# Refining a minibinder against an AsnC-family regulator

The target is an AsnC-family transcriptional regulator from an unclassified Geomicrobium, possibly just one domain of it.

Target sequence: MYLDEIDFSILDELQRNGRKSYRKIASELMLSERVVKHRVNAMLREGVFQFLISVDPSRLATVHVLIWLTTVAGKQDTIARELMDCEQVHFISAYSGDFNLLMRARFKDKKALTAFMNDQLAAMDGILGVTMNIELKTYESSKNRMIRNSLMS

The site is an exposed β-strand with flanking helices and loops. The starting 68-residue binder paired its second strand with this one and laid two helices alongside.

Starting binder: GSKEVLVEEFEDFDELEEALSEMTDENGEPLDPDNVDEPENRVVRQAYDLKEKYGKLPPKYKMYIVFN

In silico complex, binder last:
């Protein structure tokens, strides 16, 4: 794909500031918005560039925990459904045996974890036992990047 | 090698979603995260995949342009 001066002007505008709409680019370049969108789509389709969304690693939750629950008979599903509404909870799984629910949760810091334990879990009816394990380190193989990407959550 | 240019930072997913809603297709229609055969839709699919992965915990989001 050959780029012309319009294409380079659009790329230059895309790089100049943090928030850019195609309407603003069109206004700056005295082009129609349709022309800008068409040129951007052509460049994306041909692989000239791509947009990438990532997260800021400095703001990721830093405390990861596994929490095992023993529930009153018959309360397992009710407790799981209530906990699934908590934003800190990644997943909940049911198990046979004494510890019959497992949840994985993430918290910004230890203060947030403590508040969850004392305020949320302590207030729930039907929890007979709680065991918590704080994740200290995650091990992953650099040789299997597909598995690595799947486990980095 | 790839060149990455940071174009915007967002405090949460709601800010990212608002910014993405201003990016429309050639017909002025919203981008469709389920139709990734069209390359303009892939950035919205990425955003929702990251939302699912990290949930409502407070990550900031960054948008880059990556040149090939």
């Amino acid at each position: 794909m050959y780029l012309d001066e319009i294409d380079f002007s659009i790329l230059d505008e895309l790089q100049r500031n943090g928030r850019k709409s195609y309407r603003k680019i069109a206004s700056e370049l005295m082009l129609s918005e349709r022309v800008v969108k068409h040129r951007v789509n052509a460049m994306l389709r041909e692989g000239v560039f791509q947009f990438l969304i990532s997260v800021d690693p400095s703001r990721l939750a830093t405390v990861h925990v596994l929490i095992w629950l023993t529930t009153v008979a018959g309360k397992q599903d009710t407790i799981a459904r209530e906990l699934m509404d908590c934003e800190q909870v990644h997943f909940i799984s049911a198990y046979s045996g004494d510890f019959n629910l497992l949840m994985r949760a993430r918290f910004k810091d230890k203060k947030a974890l403590t508040a969850f334990m004392n305020d949320q879990l302590a207030a729930m009816d039907g929890i007979l036992g709680v065991t918590m394990n704080i994740e200290l380190k995650t091990y992953e193989s650099s040789k299997n990047r597909m598995i690595r990407n799947s486990l980095m959550s | 090698g790839s060149k990455e240019v940071l174009v915007e930072e967002f405090e949460d997913f709601d800010e990212l979603e608002e910014a993405l809603s201003e990016m429309t297709d050639e017909n002025g229609e919203p981008l469709d995260p389920d139709n990734v055969d069209e390359p303009e839709n892939r950035v919205v699919r990425q955003a929702y995949d990251l939302k699912e992965k990290y949930g409502k915990l407070p990550p900031k989001y960054k948008m880059y342009i990556v040149f090939n």

Every structure and outcome here comes from computational prediction, and none was measured experimentally. Each mutant was compared with the reference, the best design up to that point. Residues are the binder's unless identified as the target's.

## 1. Glu4Gln/Glu26Lys

Glu4, in the first strand, grazed target Leu52, while Glu26, in the first helix, hydrogen-bonded to target His38. Predicted binding was essentially unchanged. Lys26 lost that bond and sat near the like charge of target Arg45, apparently at little net cost. The starting design remained the reference.

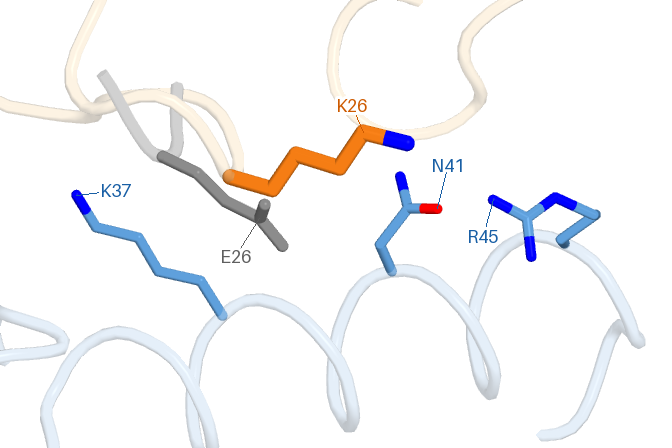
Glu26Lys near target Lys37, Asn41 and Arg45, with the old side chain gray, the new one orange and target residues blue. Only one of the repeated predictions is pictured each time, with dashes for its possible hydrogen bonds; the text follows the consensus of the predictions, so the two can differ.

## 2. Asp25Tyr/Glu26Tyr/Lys60Glu/Tyr64Asp

Asp25 brushed target Lys37, beside the Glu26 contact. Loop residue Lys60 and strand residue Tyr64 made backbone hydrogen bonds to target Asp56 and Leu52, respectively. Computed binding went down sharply, and the mutant could not be placed reliably. Aspartate favors strands poorly and may have disturbed the pairing, though any of the four mutations could have contributed.

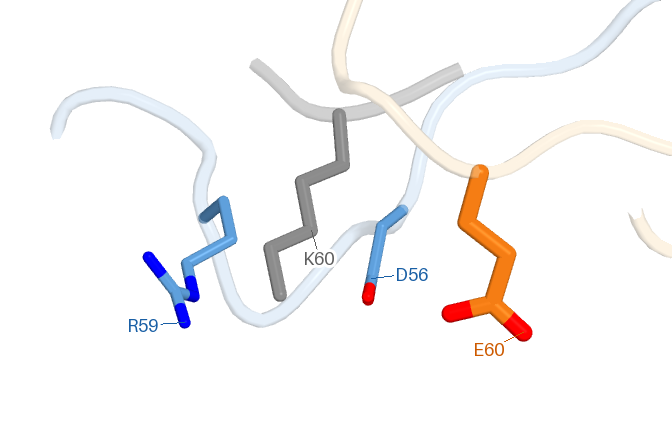
Lys60Glu, overlaid on the earlier pose, with target Asp56 and Arg59.

## 3. Glu40Leu/Lys62Ile/Val66Ile/Asn68Gln

Glu40, in the second helix, touched target Asn41. Lys62, Val66 and Asn68 bonded through the backbone to target Ser54, Gln50 and Val48. The mutant ranked about level with the reference and was set aside. Those backbone bonds survived, Leu40 reached target Leu44 and Phe51, and Ile66 added packing against target Gln50, without a net gain.

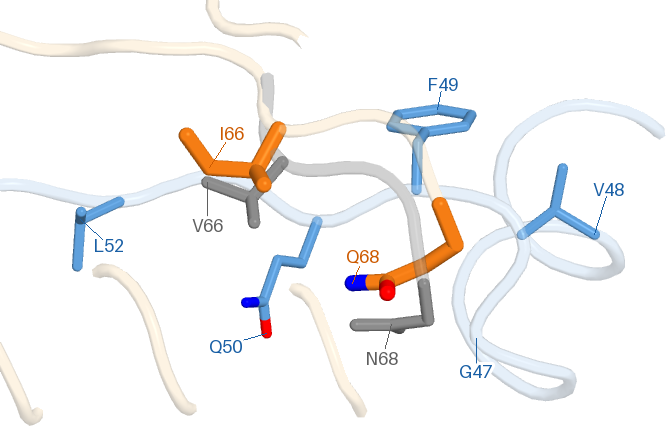
Val66Ile and Asn68Gln along target Gly47 to Gln50 and Leu52.

## 4. Glu8Gly/Phe67Leu

Glu8 rested against target Arg19, and Phe67, late in the second strand, against target Leu11, Gln15 and Phe49. Computed binding hardly moved. Both smaller residues made only glancing contact, suggesting that neither original side chain was essential.

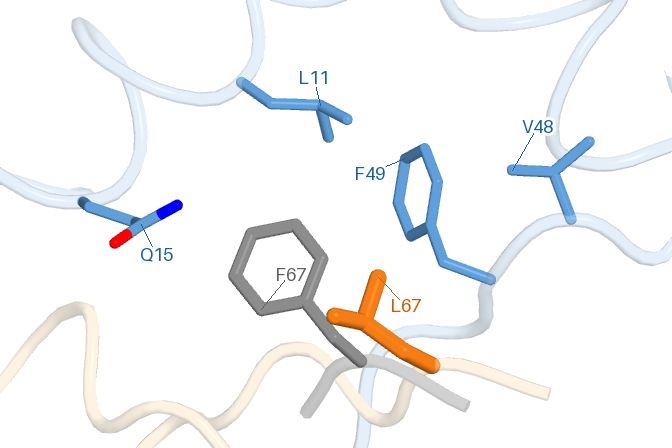
Phe67Leu with target Leu11, Gln15, Val48 and Phe49.

## 5. Leu50Ile/Met63Leu

Leu50, in the second helix, covered target Ile53, and strand residue Met63 covered target Phe51 and Ile53. This mutant was neither a better nor a poorer predicted binder. Ile50 added target Val55, while Leu63 kept only target Phe51. These conservative swaps probably left the nonpolar surface similarly buried.

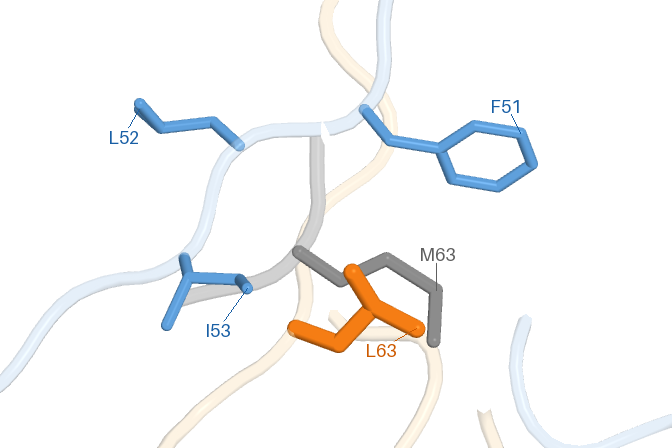
Met63Leu over target Phe51, Leu52 and Ile53.

## 6. Glu8Pro/Leu50Pro

Here Glu8 and Leu50, the neighbors of target Arg19 and Ile53, both became proline. The pair was predicted to destabilize the complex severely, leaving no trustworthy pose. Proline lacks the amide hydrogen that strands and helices use. Since glycine at 8 and isoleucine at 50 had been tolerated, backbone disruption seems likely.

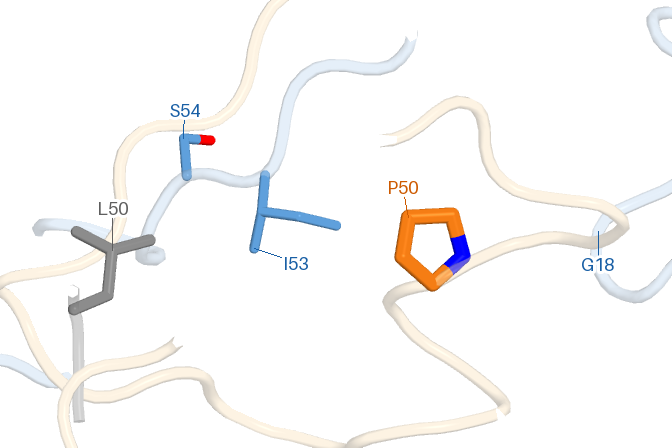
Leu50Pro, overlaid on the earlier pose, with target Gly18, Ile53 and Ser54.

## 7. Leu16Val/Glu18Ile/Val66His/Phe67Met

In the first helix, Leu16 touched target Ile53 and Glu18 had no steady partner. Val66 lay on target Leu52, next to the Phe67 contacts. The ranking stayed about the same. Val16 still reached target Ile53, His66 preserved the strand pairing, and Met67 retained target Leu11 and Phe49, so these positions appeared adaptable.

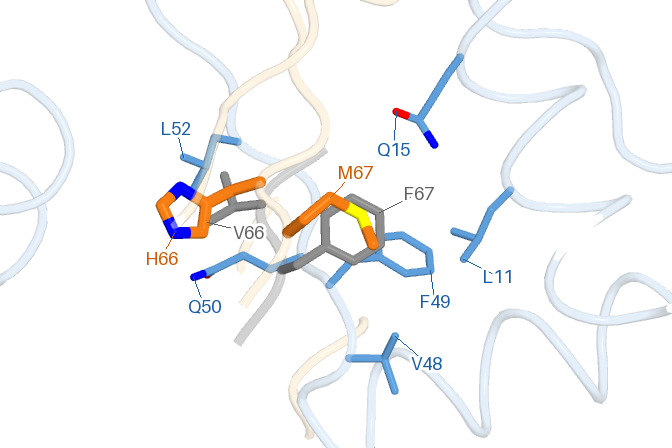
Phe67Met and Val66His with target Leu11, Gln15, Val48, Phe49, Gln50 and Leu52.

## 8. Lys53Ile/Val66Arg

Lys53, in the second helix, skimmed target Arg106, while Val66 belonged to the paired strand. The mutant was a poorer predicted binder, with an uncertain pose. A long, charged arginine may suit the surface around target Leu52 less well than valine, isoleucine or histidine, but Lys53Ile could equally be responsible.

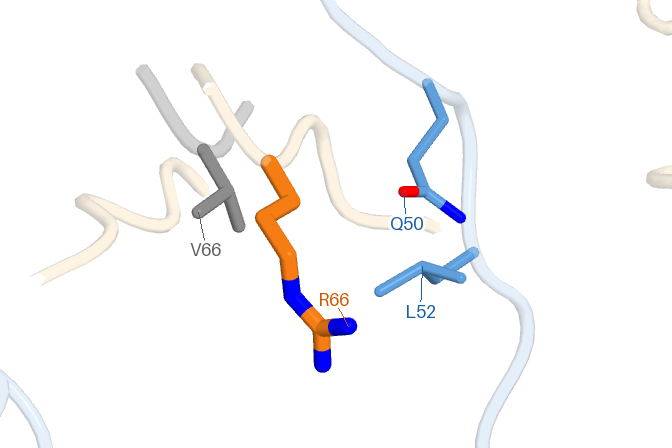
Val66Arg beside target Gln50 and Leu52.

## 9. Glu18Asp/Leu50Glu/Lys60Leu

Glu18 made no lasting contact, Leu50 lay against target Ile53, and Lys60 sat beside target Arg59 despite their like charges. Together the mutations were predicted to weaken binding, and no clear arrangement emerged. Burying a carboxylate against isoleucine is a plausible cause, potentially outweighing any relief of charge repulsion at 60.

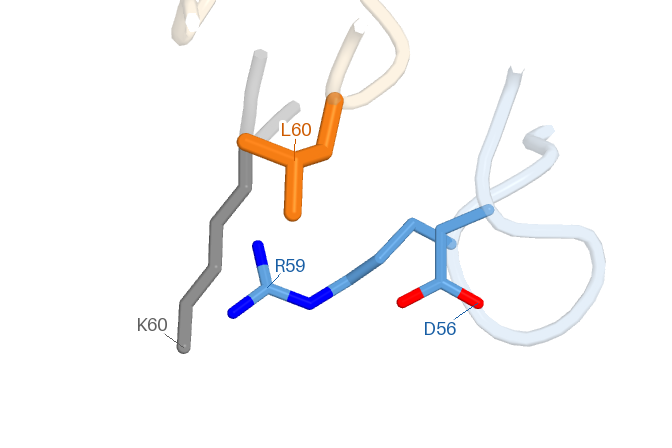
Lys60Leu near target Asp56 and Arg59.

## 10. Val5Tyr/Val43Leu/Tyr54Glu/Tyr61Met

Val5 touched target Gln15, and Val43, in the second helix, touched target Phe51 and Ile53. Tyr54 and Tyr61 both packed against target Val55, with Tyr54 also reaching target Leu60. The mutant ranked lower. Leu43 kept its partners and Tyr5 found target Ile147 and Ser150, but Glu54 lost target Leu60 and Met61 only grazed the strand. Losing aromatic cover around target Val55 may explain the decline.

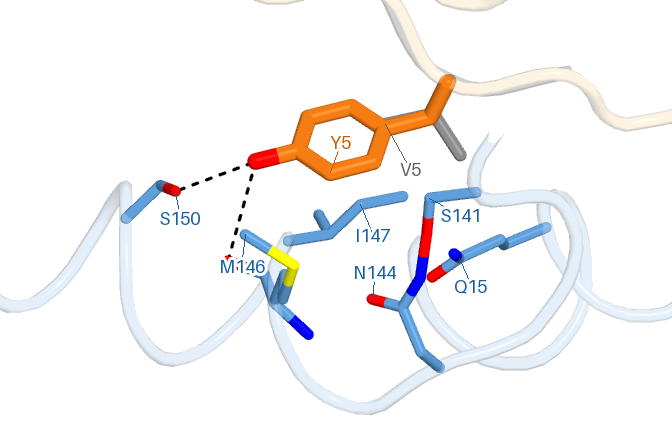
Val5Tyr with target Gln15, Ser141, Asn144, Met146, Ile147 and Ser150.

## 11. Glu26Asp/Glu38Tyr/Leu57Asp/Lys62Arg

Glu26 bonded to target His38, and loop residue Glu38 formed a salt bridge with target Arg45. Leu57, ending the second helix, contacted target Gln88 and Arg106, while Lys62 lay against target Asp56. Computed binding went up, and this mutant became the reference.

Asp26 kept target His38, added a hydrogen bond to target Asn41 and took over the bridge to target Arg45. Arg62 gained a salt bridge with target Asp56, whereas Tyr38 and Asp57 made little contact. Better charge pairing probably helped, although no mutation was tested alone.

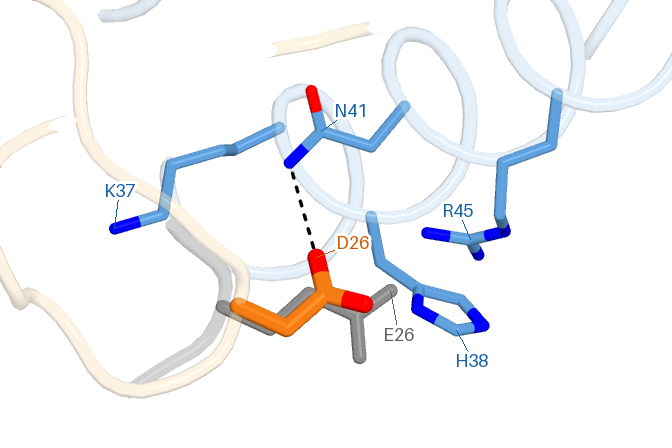
Glu26Asp among target Lys37, His38, Asn41 and Arg45.

## 12. Pro39Val/Gln46Phe/Asp49Phe/Ile65Leu

In the second helix, Pro39 touched target Leu44 and Arg45, Gln46 hydrogen-bonded to the backbone of target Phe51 and Ile53, and Asp49 had no regular partner. Ile65 nestled against target Leu14, Phe49 and Phe51. The mutant ranked far lower and lacked a dependable pose. Phenylalanine cannot reproduce the glutamine's side-chain hydrogen bonds, one possible cause among several.

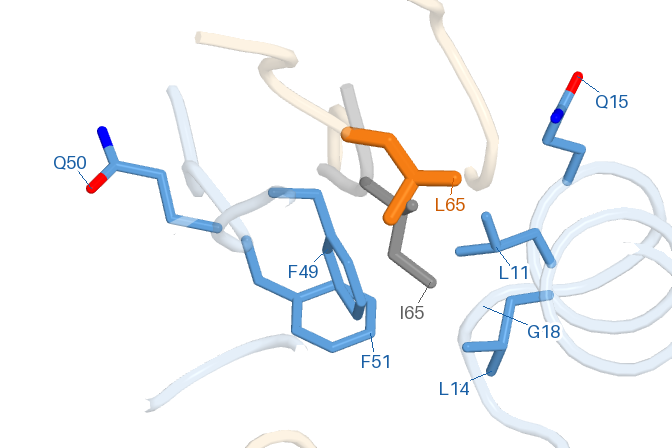
Ile65Leu with target Leu11, Leu14, Gln15, Gly18 and Phe49 to Phe51.

## 13. Arg45Asn/Lys56Asp

Neither Arg45 nor Lys56, both in the binder's second helix, steadily touched the target in the reference. The mutations were predicted to destabilize the complex. The replacements made no steady contact either, so the interface offers no explanation. Asparagine and aspartate may simply have supported the helix less well.

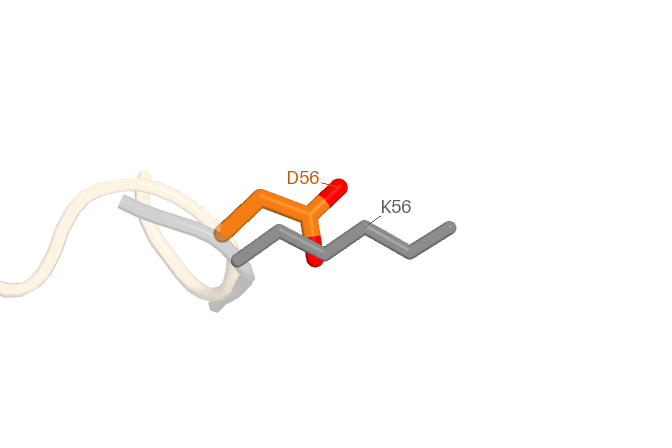
Lys56Asp, with no target residue close enough to draw.

## 14. Met23Val/Asp25Glu/Ala47Leu

Met23, in the first helix, packed against target Phe51, the Asp25 backbone bonded to target Lys37, and Ala47 just reached target Ile53. This was a much poorer predicted binder, whose position remained unresolved. Valine may have been too short to reach the ring, or leucine too bulky for position 47.

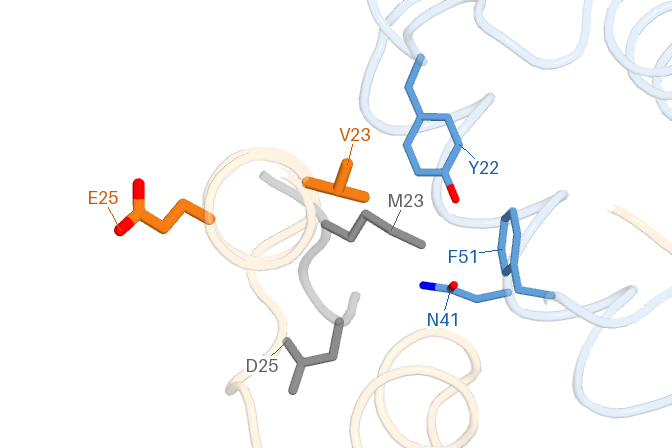
Met23Val and Asp25Glu, overlaid on the earlier pose, with target Tyr22, Asn41 and Phe51.

## 15. Thr24Gly/Pro58Asp

Thr24, in the first helix, hydrogen-bonded to target Lys37, while loop residue Pro58 had no consistent contact. The pair was predicted to strengthen binding and was carried forward. The Gly24 backbone bonded to target Asn41, and Asp58 approached target Arg59. Nearby, Lys56 and Asp57 gained contacts with target Arg106 and Leu60, respectively, though some contacts elsewhere vanished. Added backbone freedom may have let the binder settle differently.

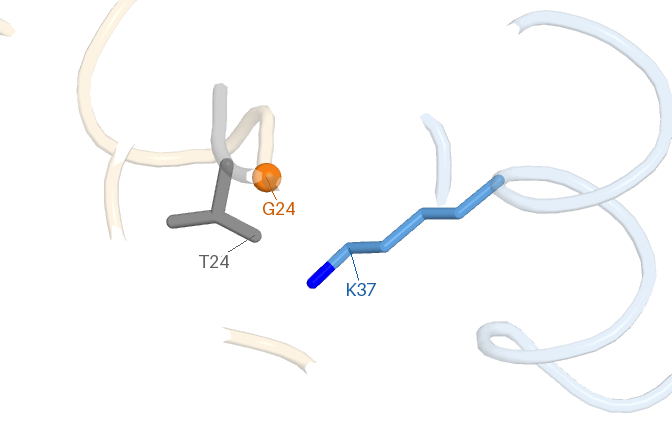
Thr24Gly near target Lys37.

## 16. Glu40Leu/Met63Leu/Val66Ile

Glu40 now touched target Asn41 and formed a salt bridge with target Arg45. Met63 covered target Phe51 and Ile53, and Val66 lay on target Leu52. The mutant ranked higher and became the reference.

Leu40 traded its polar partners for target Phe51, Leu63 held both earlier contacts, and Ile66 added packing against target Gln50, plausibly improving burial along the strand. All three had appeared in neutral mutants, so their value seemed to depend on the surrounding sequence.

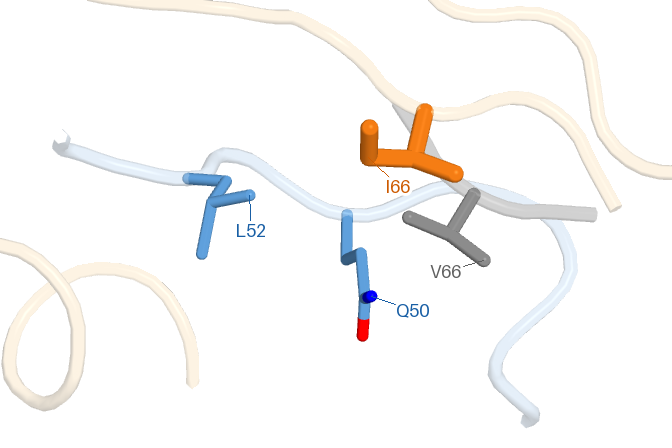
Val66Ile against target Gln50 and Leu52.

## What the predictions favor

The best design combined the mutations of mutants 11, 15 and 16. It was a far better predicted binder than the start, with a confidently modelled interface.

Final binder: GSKEVLVEEFEDFDELEEALSEMGDDNGEPLDPDNVDYPLNRVVRQAYDLKEKYGKDDPKYRLYIIFN

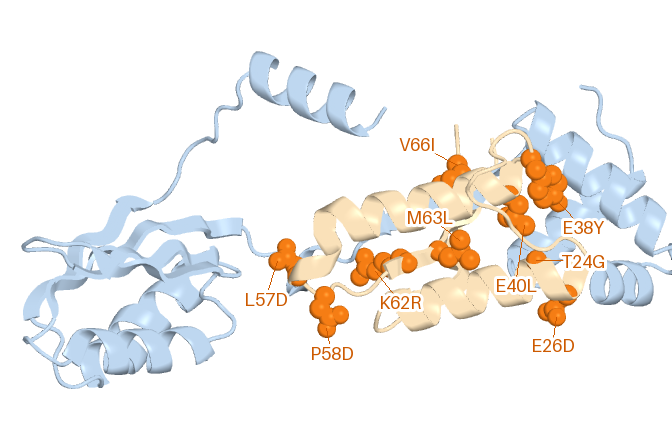
The final complex, with the target pale blue, the binder pale orange and side chains that differ from the start as orange spheres.

The predictions favor an intact strand pairing, with binder positions 60, 62, 64, 66 and 68 bonding to the backbone of target Asp56, Ser54, Leu52, Gln50 and Val48. Around it, they favor nonpolar cover: Leu16, Met23, Leu40, Val43, Leu50, Leu63 and Ile65 over the patch formed by target Phe49, Phe51 and Ile53, and Tyr54 and Tyr61 over target Val55. Gln46 supplies a polar link to the target backbone.

At the rim, the modelled complex pairs opposite charges: Arg62 with target Asp56, Asp57 with target Arg106, and Glu8 and Glu22 with target Arg19. The bridge from Asp26 was no longer evident in the final model, so it may be dispensable.

Although mutations were always tested in groups, the predictions argue against proline within the first strand or the middle of the second helix, charges at 50, 54, 64 or 66, and replacing Gln46 with an aromatic residue.